# Fitting a nanobody to an SRPBCC domain

A site that mixes oily side chains with acidic ones poses a chemical problem: a binder must cover the nonpolar surface without stranding charged groups away from water. The target here, an SRPBCC domain-containing protein from a Saprospiraceae bacterium, offered such a site, built from helices, strands and loops. All the structures, and every gain, loss or tie described below, were computational estimates rather than measurements.

Target sequence: MIRIEKQFQAPITKVWDAISNKDTMKKWYFDIPDFELQVGHEFNFLAGPPDGKEWHHRCVIRKLVPEKILSHSWTYPGYEGETLVTWELIKVSDEVTQVNFCQEFIVPFPEEVDELHQENFQEGWTYIINIGLKEFLENE

Starting nanobody: QVQLVESGGGLVQAGGSLRLSCAASGFTVEYLNMAWYRQAPGKEREWVAAIRGSDGSTKYADSVKGRFTISRDNAKNTVYLQMNSLKPEDTAVYYCYVRLFYGYWGQGTQVTVSA

Structure prediction before any mutation:
Amino acid sequence: MIRIEKQFQAPITKVWDAISNKDTMKKWYFDIPDFELQVGHEFNFLAGPPDGKEWHHRCVIRKLVPEKILSHSWTYPGYEGETLVTWELIKVSDEVTQVNFCQEFIVPFPEEVDELHQENFQEGWTYIINIGLKEFLENE
Amino acid sequence: QVQLVESGGGLVQAGGSLRLSCAASGFTVEYLNMAWYRQAPGKEREWVAAIRGSDGSTKYADSVKGRFTISRDNAKNTVYLQMNSLKPEDTAVYYCYVRLFYGYWGQGTQVTVSA
Repeated sequence: MIRIEKQFQAPITKVWDAISNKDTMKKWYFDIPDFELQVGHEFNFLAGPPDGKEWHHRCVIRKLVPEKILSHSWTYPGYEGETLVTWELIKVSDEVTQVNFCQEFIVPFPEEVDELHQENFQEGWTYIINIGLKEFLENE
Repeated sequence: QVQLVESGGGLVQAGGSLRLSCAASGFTVEYLNMAWYRQAPGKEREWVAAIRGSDGSTKYADSVKGRFTISRDNAKNTVYLQMNSLKPEDTAVYYCYVRLFYGYWGQGTQVTVSA
């Protein structure tokens, strides 16, 4: 299980928009053109080096509580593994929001696939949340 | 989104020097571990040098210690490899590398060291 917790100098509405609006996500996160904020919606996107292996991500929204919880699966078609990503937002004040991020490895990814090792996800999420999201929320 | 572009390769006489550059976009080099690798014809790609994002500490392969220096310029979002006292066995395509969820490679820059 991966857990990352961070407070941001931003109102909860801004943080929620950053993780639930595809136009905002494109600015700091991934480009997910078929994203729709609805339980049961499947969204797909490619990420990775254009001259190397691009990874097909398949995600299905499992839980949605506006300005509080967004949870979706995180899987790769053609590979074993079943994981669940959860974004939890906690209002600390009108201008401060805590994000509790979690990825659960319900069925782990294949150990022989180096790119899908849990350490890579830990490092990647740590950068994206602690640096990427912080820079987006606090400098715009 | 993530892109690495190497430059600065070329032909150099043994004992000479070159400085390679890796211009990065789509991420901030200051916060991630960056590395140089090289691949000679018919050989496997091998690690050369790394710089740690968190504290800027450096590590080198034994074959290049004392001759090569990895560094970064955070304002330019660029990583460098200063190569001194070049030998013919340093002839290779040099690649910049970063891991952000997945491994990203640049296109490579050719270094040729003539005897």

Residues are numbered sequentially along each chain, not by an antibody scheme. Each mutant was made from, and compared with, the best design so far, called the template.

## CDR3 across the site

The first mutant carried R99M, replacing a binder arginine that lay against the target's N120. The predicted effect was a severe impairment. No reliable bound arrangement emerged, so there were no new contacts to inspect. Methionine keeps much of arginine's length but has neither its charge nor its hydrogen-bond donors, which may have mattered on this acidic part of the target.

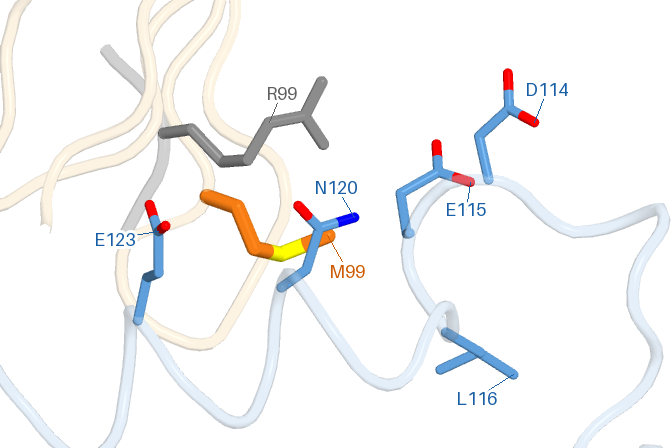
R99M near the target's D114, E115, N120 and E123, with the old side chain gray, the new one orange and target residues blue. Only one of the repeated predictions is pictured each time, with dashes for its possible hydrogen bonds; the description keeps to bonds found in a majority of the models.

Next came L100F+Y102D. The binder's L100 rested on the target's Y127, while its Y102 lay against A47, W55 and H57 and hydrogen-bonded to H57 and Y76. Predicted affinity following these swaps turned out far lower, and the binder could not be placed with confidence. A bulkier residue at 100 or a carboxylate in place of the ring at 102 could each have been responsible; this mutant could not separate them.

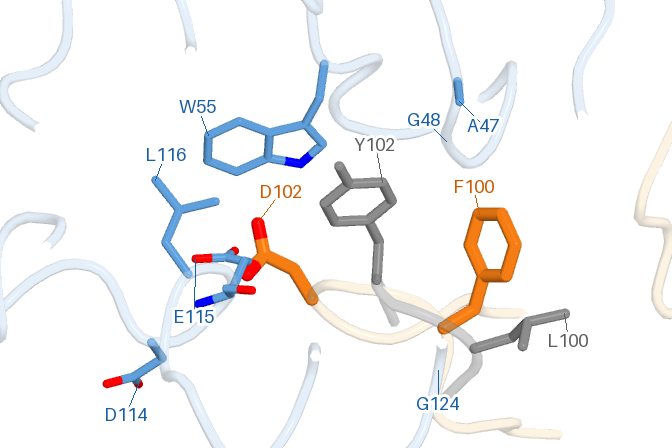
L100F+Y102D laid onto the template's pose, with target residues including A47, W55, E115 and G124.

## CDR1 beside the helix

T28R changed a CDR1 threonine whose backbone hydrogen-bonded to the target's Y127. According to the prediction, it made the binder much better at holding the target. The backbone bond survived, and the arginine added a salt bridge to the target's E135. Its long, positive side chain probably reached an acid that threonine could not, without costing the existing contact. This mutant became the template.

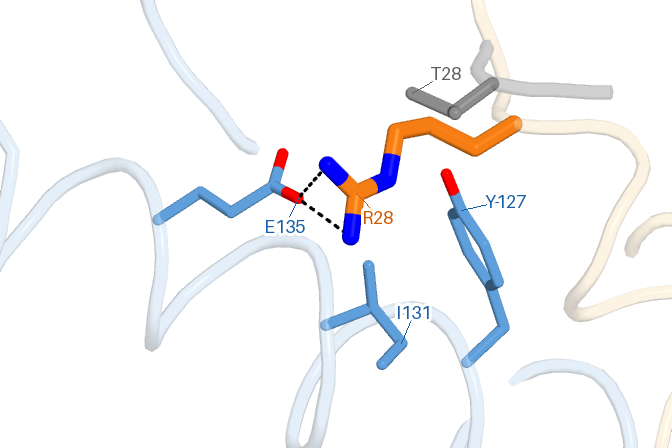
T28R with the target's Y127, I131 and E135.

## CDR3 between strands and helix

Y102F removed the hydroxyl from a binder tyrosine that, in this template, touched the target's A47, G48, W55 and H57 and hydrogen-bonded to H57 and Y76. With this swap, the modelled association seemed to hold. Phenylalanine lost the hydrogen bonds, kept the packing and also touched E115; elsewhere, the binder's Q107 gained a hydrogen bond to the target's D51. The ring apparently mattered more than the hydroxyl. With no clear gain, the template kept its tyrosine.

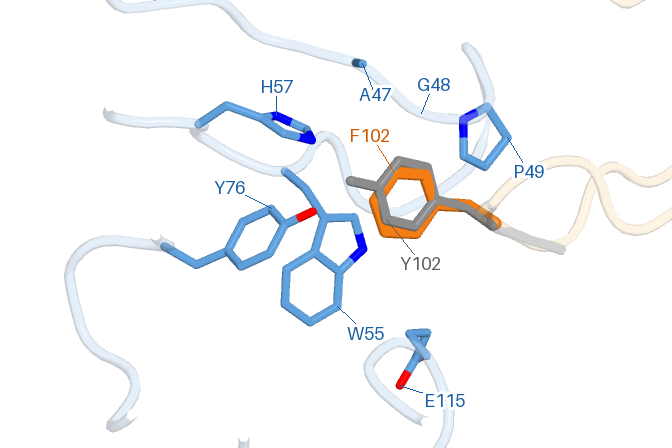
Y102F among target residues including A47, G48, W55, H57 and Y76.

L100G stripped away the binder side chain that leaned on the target's Y127. In the computed comparison, this mutant fell far behind the template, and its placement was uncertain. Glycine offers nothing to pack against an aromatic ring, and its flexibility may also have loosened CDR3.

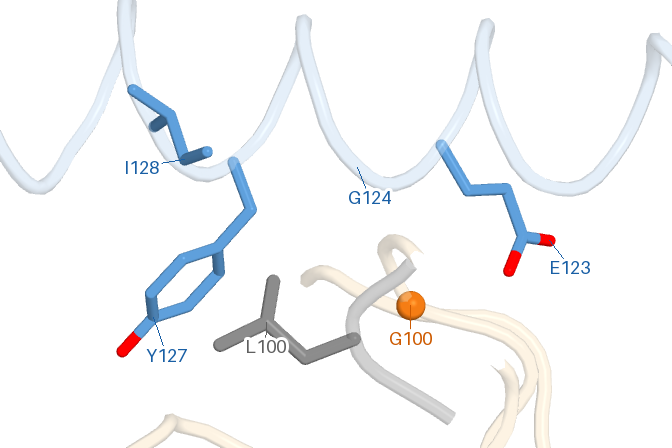
L100G beside the target's E123, G124, Y127 and I128.

R99D reversed the charge of the binder arginine, which by now both touched and hydrogen-bonded to the target's N120. As a result, predicted affinity decreased sharply, with no dependable model of the complex. A short, negative side chain would plausibly miss N120 and be repelled by nearby target acids such as E123.

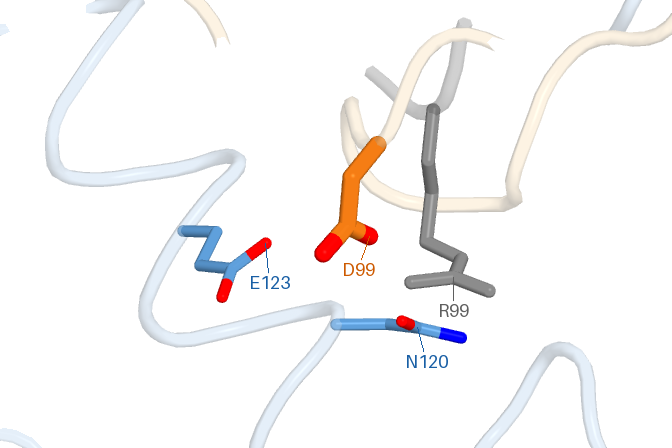
R99D with the target's N120 and E123.

L100W put the largest side chain where the binder's leucine met the target's Y127. The prediction was a major impairment, and no convincing bound structure was found. Since glycine had also fared badly, the position seemed to need a moderate size: enough to meet Y127, but not so much as to crowd the helix.

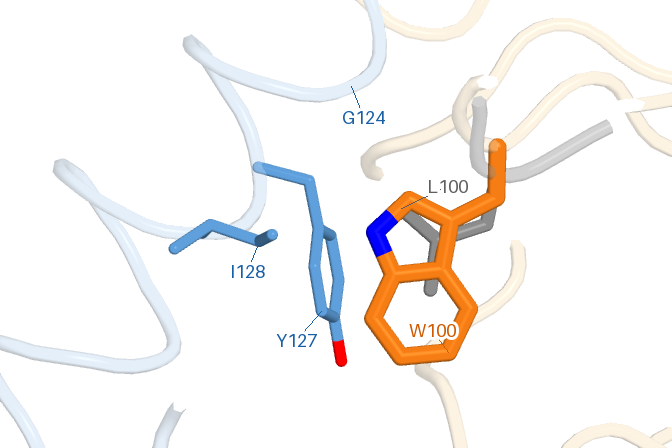
L100W next to the target's G124, Y127 and I128.

Y102E placed an acid where the binder's tyrosine had covered the target's A47, G48, W55 and H57 and bonded to H57 and Y76. Computed affinity turned out much lower, and the binder's position was left unresolved. Phenylalanine had been tolerated, so the lost hydroxyl was an unlikely cause. More probably, this patch needed a ring and disfavored a partly buried charge, which would also fit the earlier mutant containing Y102D.

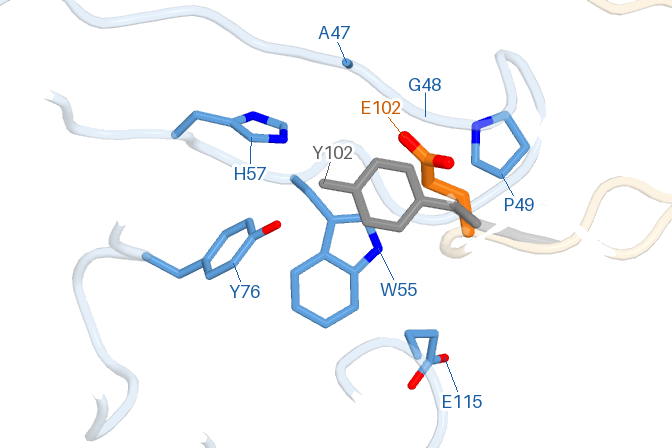
Y102E laid onto the template's pose, near target residues including A47, W55, H57 and E115.

F101L altered the binder phenylalanine nestled among the target's F30, F121, G124, W125 and I128. According to the prediction, the swap left the binder far worse at holding the target, with no trustworthy pose. Leucine is also hydrophobic, so oiliness alone seemed insufficient. A broad, flat ring probably filled this aromatic pocket as a smaller, branched chain could not.

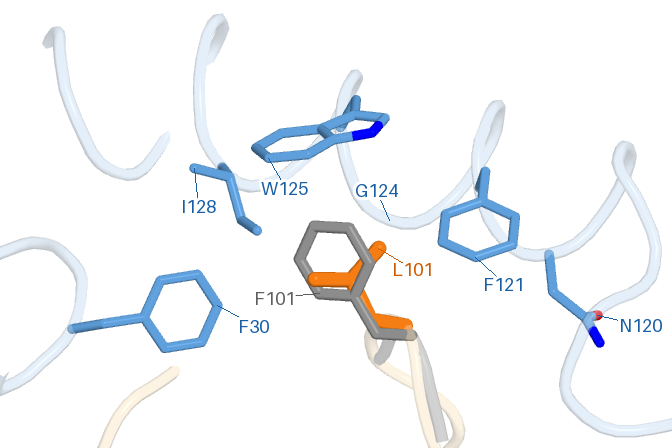
F101L with target residues including F30, F121, G124, W125 and I128.

## Around the site from CDR1 to CDR3

Y31L replaced the CDR1 tyrosine that lay on the target's Y127 and I131. With it, the modelled association seemed to deteriorate badly, and no well-defined complex appeared. Leucine may have been too short, and the wrong shape, to cover that stretch of helix as the ring had.

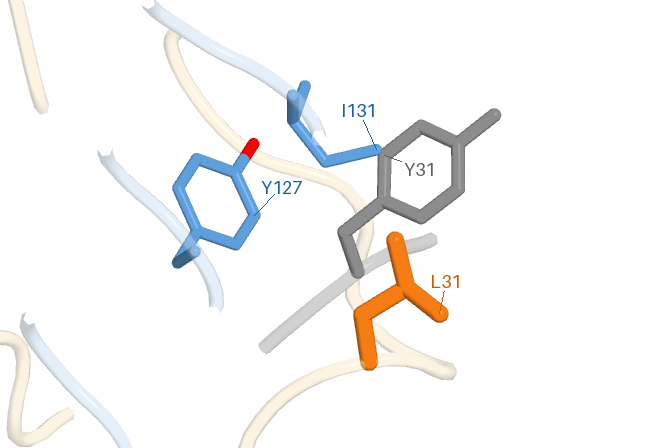
Y31L beside the target's Y127 and I131.

R52S+Y102F combined two swaps. The binder's R52, in CDR2, had no consistent contact with the target, while Y102 still packed on A47, G48, W55 and H57 and bonded to H57 and Y76. In the computed comparison, the pair outperformed the template. S52 made no lasting contact either, and F102 kept the packing without the hydrogen bonds. Y102F alone had been about neutral on the same template, which pointed to R52S, either alone or in combination, but the contacts did not explain the gain. Both swaps were carried forward.

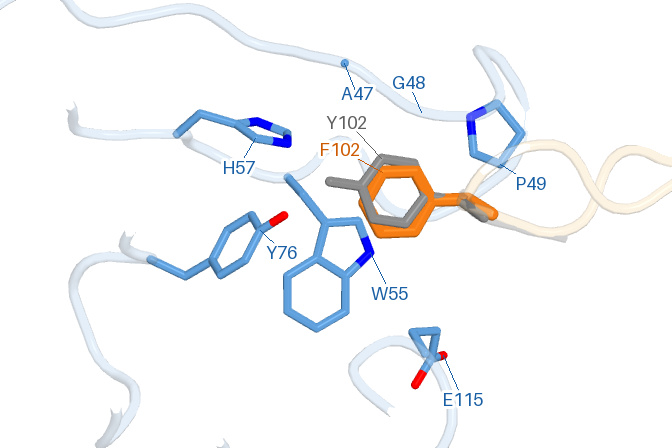
Y102F from the R52S+Y102F mutant, with target residues including A47, G48, W55 and H57.

R99Y exchanged the binder arginine for an aromatic residue. In the new template, R99 touched and hydrogen-bonded to the target's N120 and formed a salt bridge with E123. As a result of the swap, expected affinity dropped steeply, and the binding arrangement became uncertain. Methionine, aspartate and tyrosine differ widely, yet none supplies a positive charge on a long, flexible arm, the likeliest requirement here.

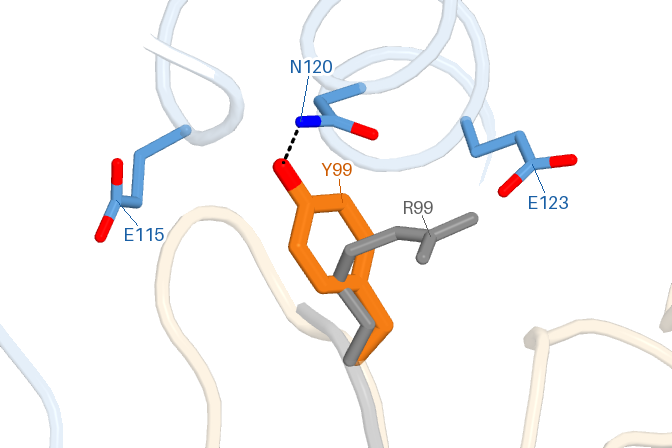
R99Y near the target's E115, N120 and E123.

Y31K put a lysine where the binder's tyrosine contacted the target's Y127 and I131. The predicted effect was a large impairment, without a credible placement of the binder. Although E135 lay on the same helix, positive charge evidently did not substitute for the ring. Together with Y31L, this suggested a need for aromatic packing.

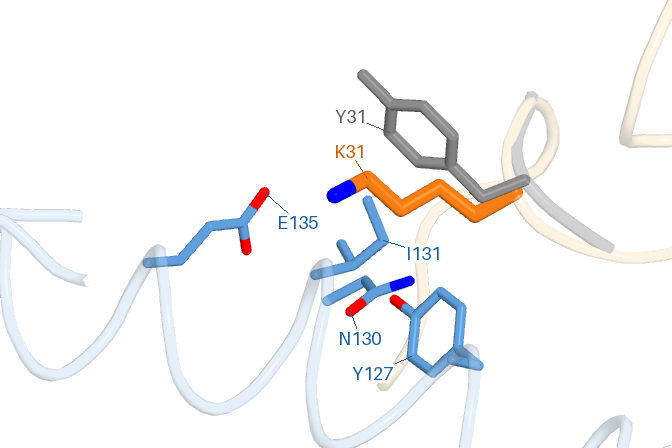
Y31K laid onto the template's pose, with the target's Y127, N130, I131 and E135.

## CDR3 and the target's loops

Y104R replaced the binder tyrosine resting on the target's G48 and P49. Predicted affinity turned out far lower, and no bound geometry could be trusted. Aromatic rings stack well against proline and exposed backbone, and arginine probably could not reproduce that fit, even with the target's D51 nearby.

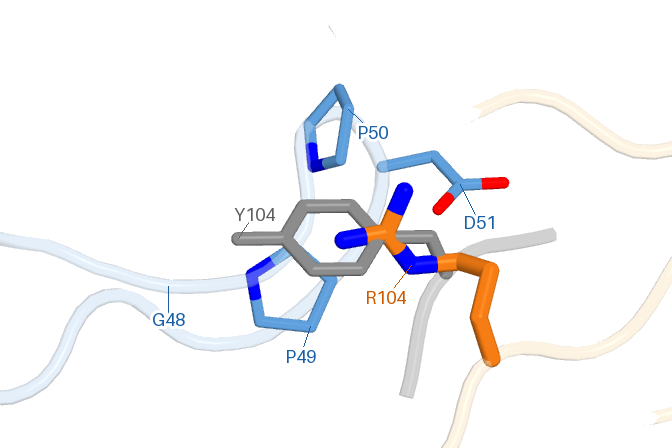
Y104R beside the target's G48, P49, P50 and D51.

G103D added a side chain to a binder glycine that only grazed the target's P49. According to the prediction, it made the binder better at holding the target, and it was kept. The aspartate itself sat near the target's E115, a like-charge pairing that could hardly explain the gain. Its neighbors changed, however: R99 gained a salt bridge to the target's D114, the backbone of F101 hydrogen-bonded to N120, and F102 reached P49. Meanwhile, R99 lost its hydrogen bond to N120, and Y104 lost contact with G48. Replacing the flexible glycine may have settled CDR3 into a more favorable shape.

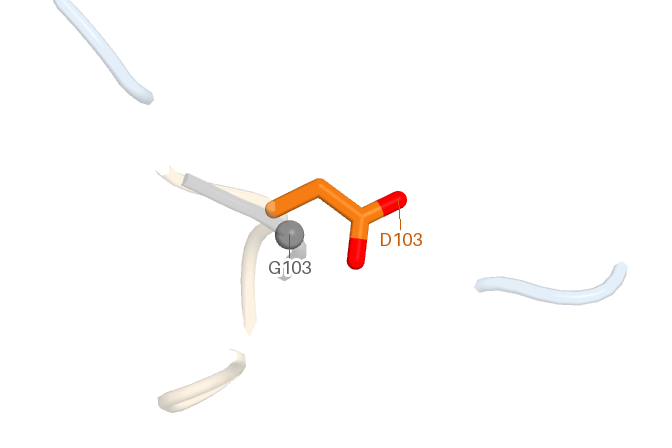
G103D, with no target residue close enough to be drawn.

## What this target wants

The best design carried T28R+R52S+Y102F+G103D. It had a confidently modelled interface and was predicted to bind far better than the starting nanobody.

Final nanobody: QVQLVESGGGLVQAGGSLRLSCAASGFRVEYLNMAWYRQAPGKEREWVAAISGSDGSTKYADSVKGRFTISRDNAKNTVYLQMNSLKPEDTAVYYCYVRLFFDYWGQGTQVTVSA

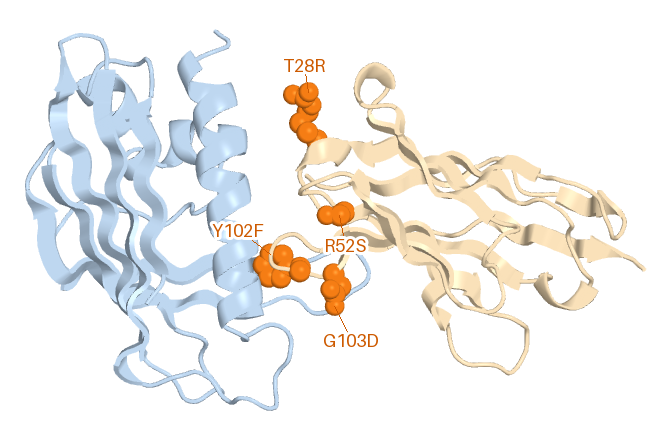
The final complex, with the target pale blue, the binder pale orange and side chains that differ from the start as orange spheres.

The predictions favored an aromatic core on the binder: F101 in the pocket lined by the target's F30, F121 and W125, phenylalanine or tyrosine at 102 against W55 and H57, Y104 on the P49 loop, and Y31 over Y127 and I131. The target's Y127 also gathered the binder's F27 and L32, both untested, and L100, where a medium-sized hydrophobic side chain was preferred.

Around that core, they favored binder arginines facing target acids, R28 toward E135 and R99 toward D114 or E123. Aspartate at 103, and serine at 52 alongside F102, appeared to help indirectly. They disfavored trading the core's rings for aliphatic or charged side chains, making position 100 much smaller or larger, and removing the positive charge at 99.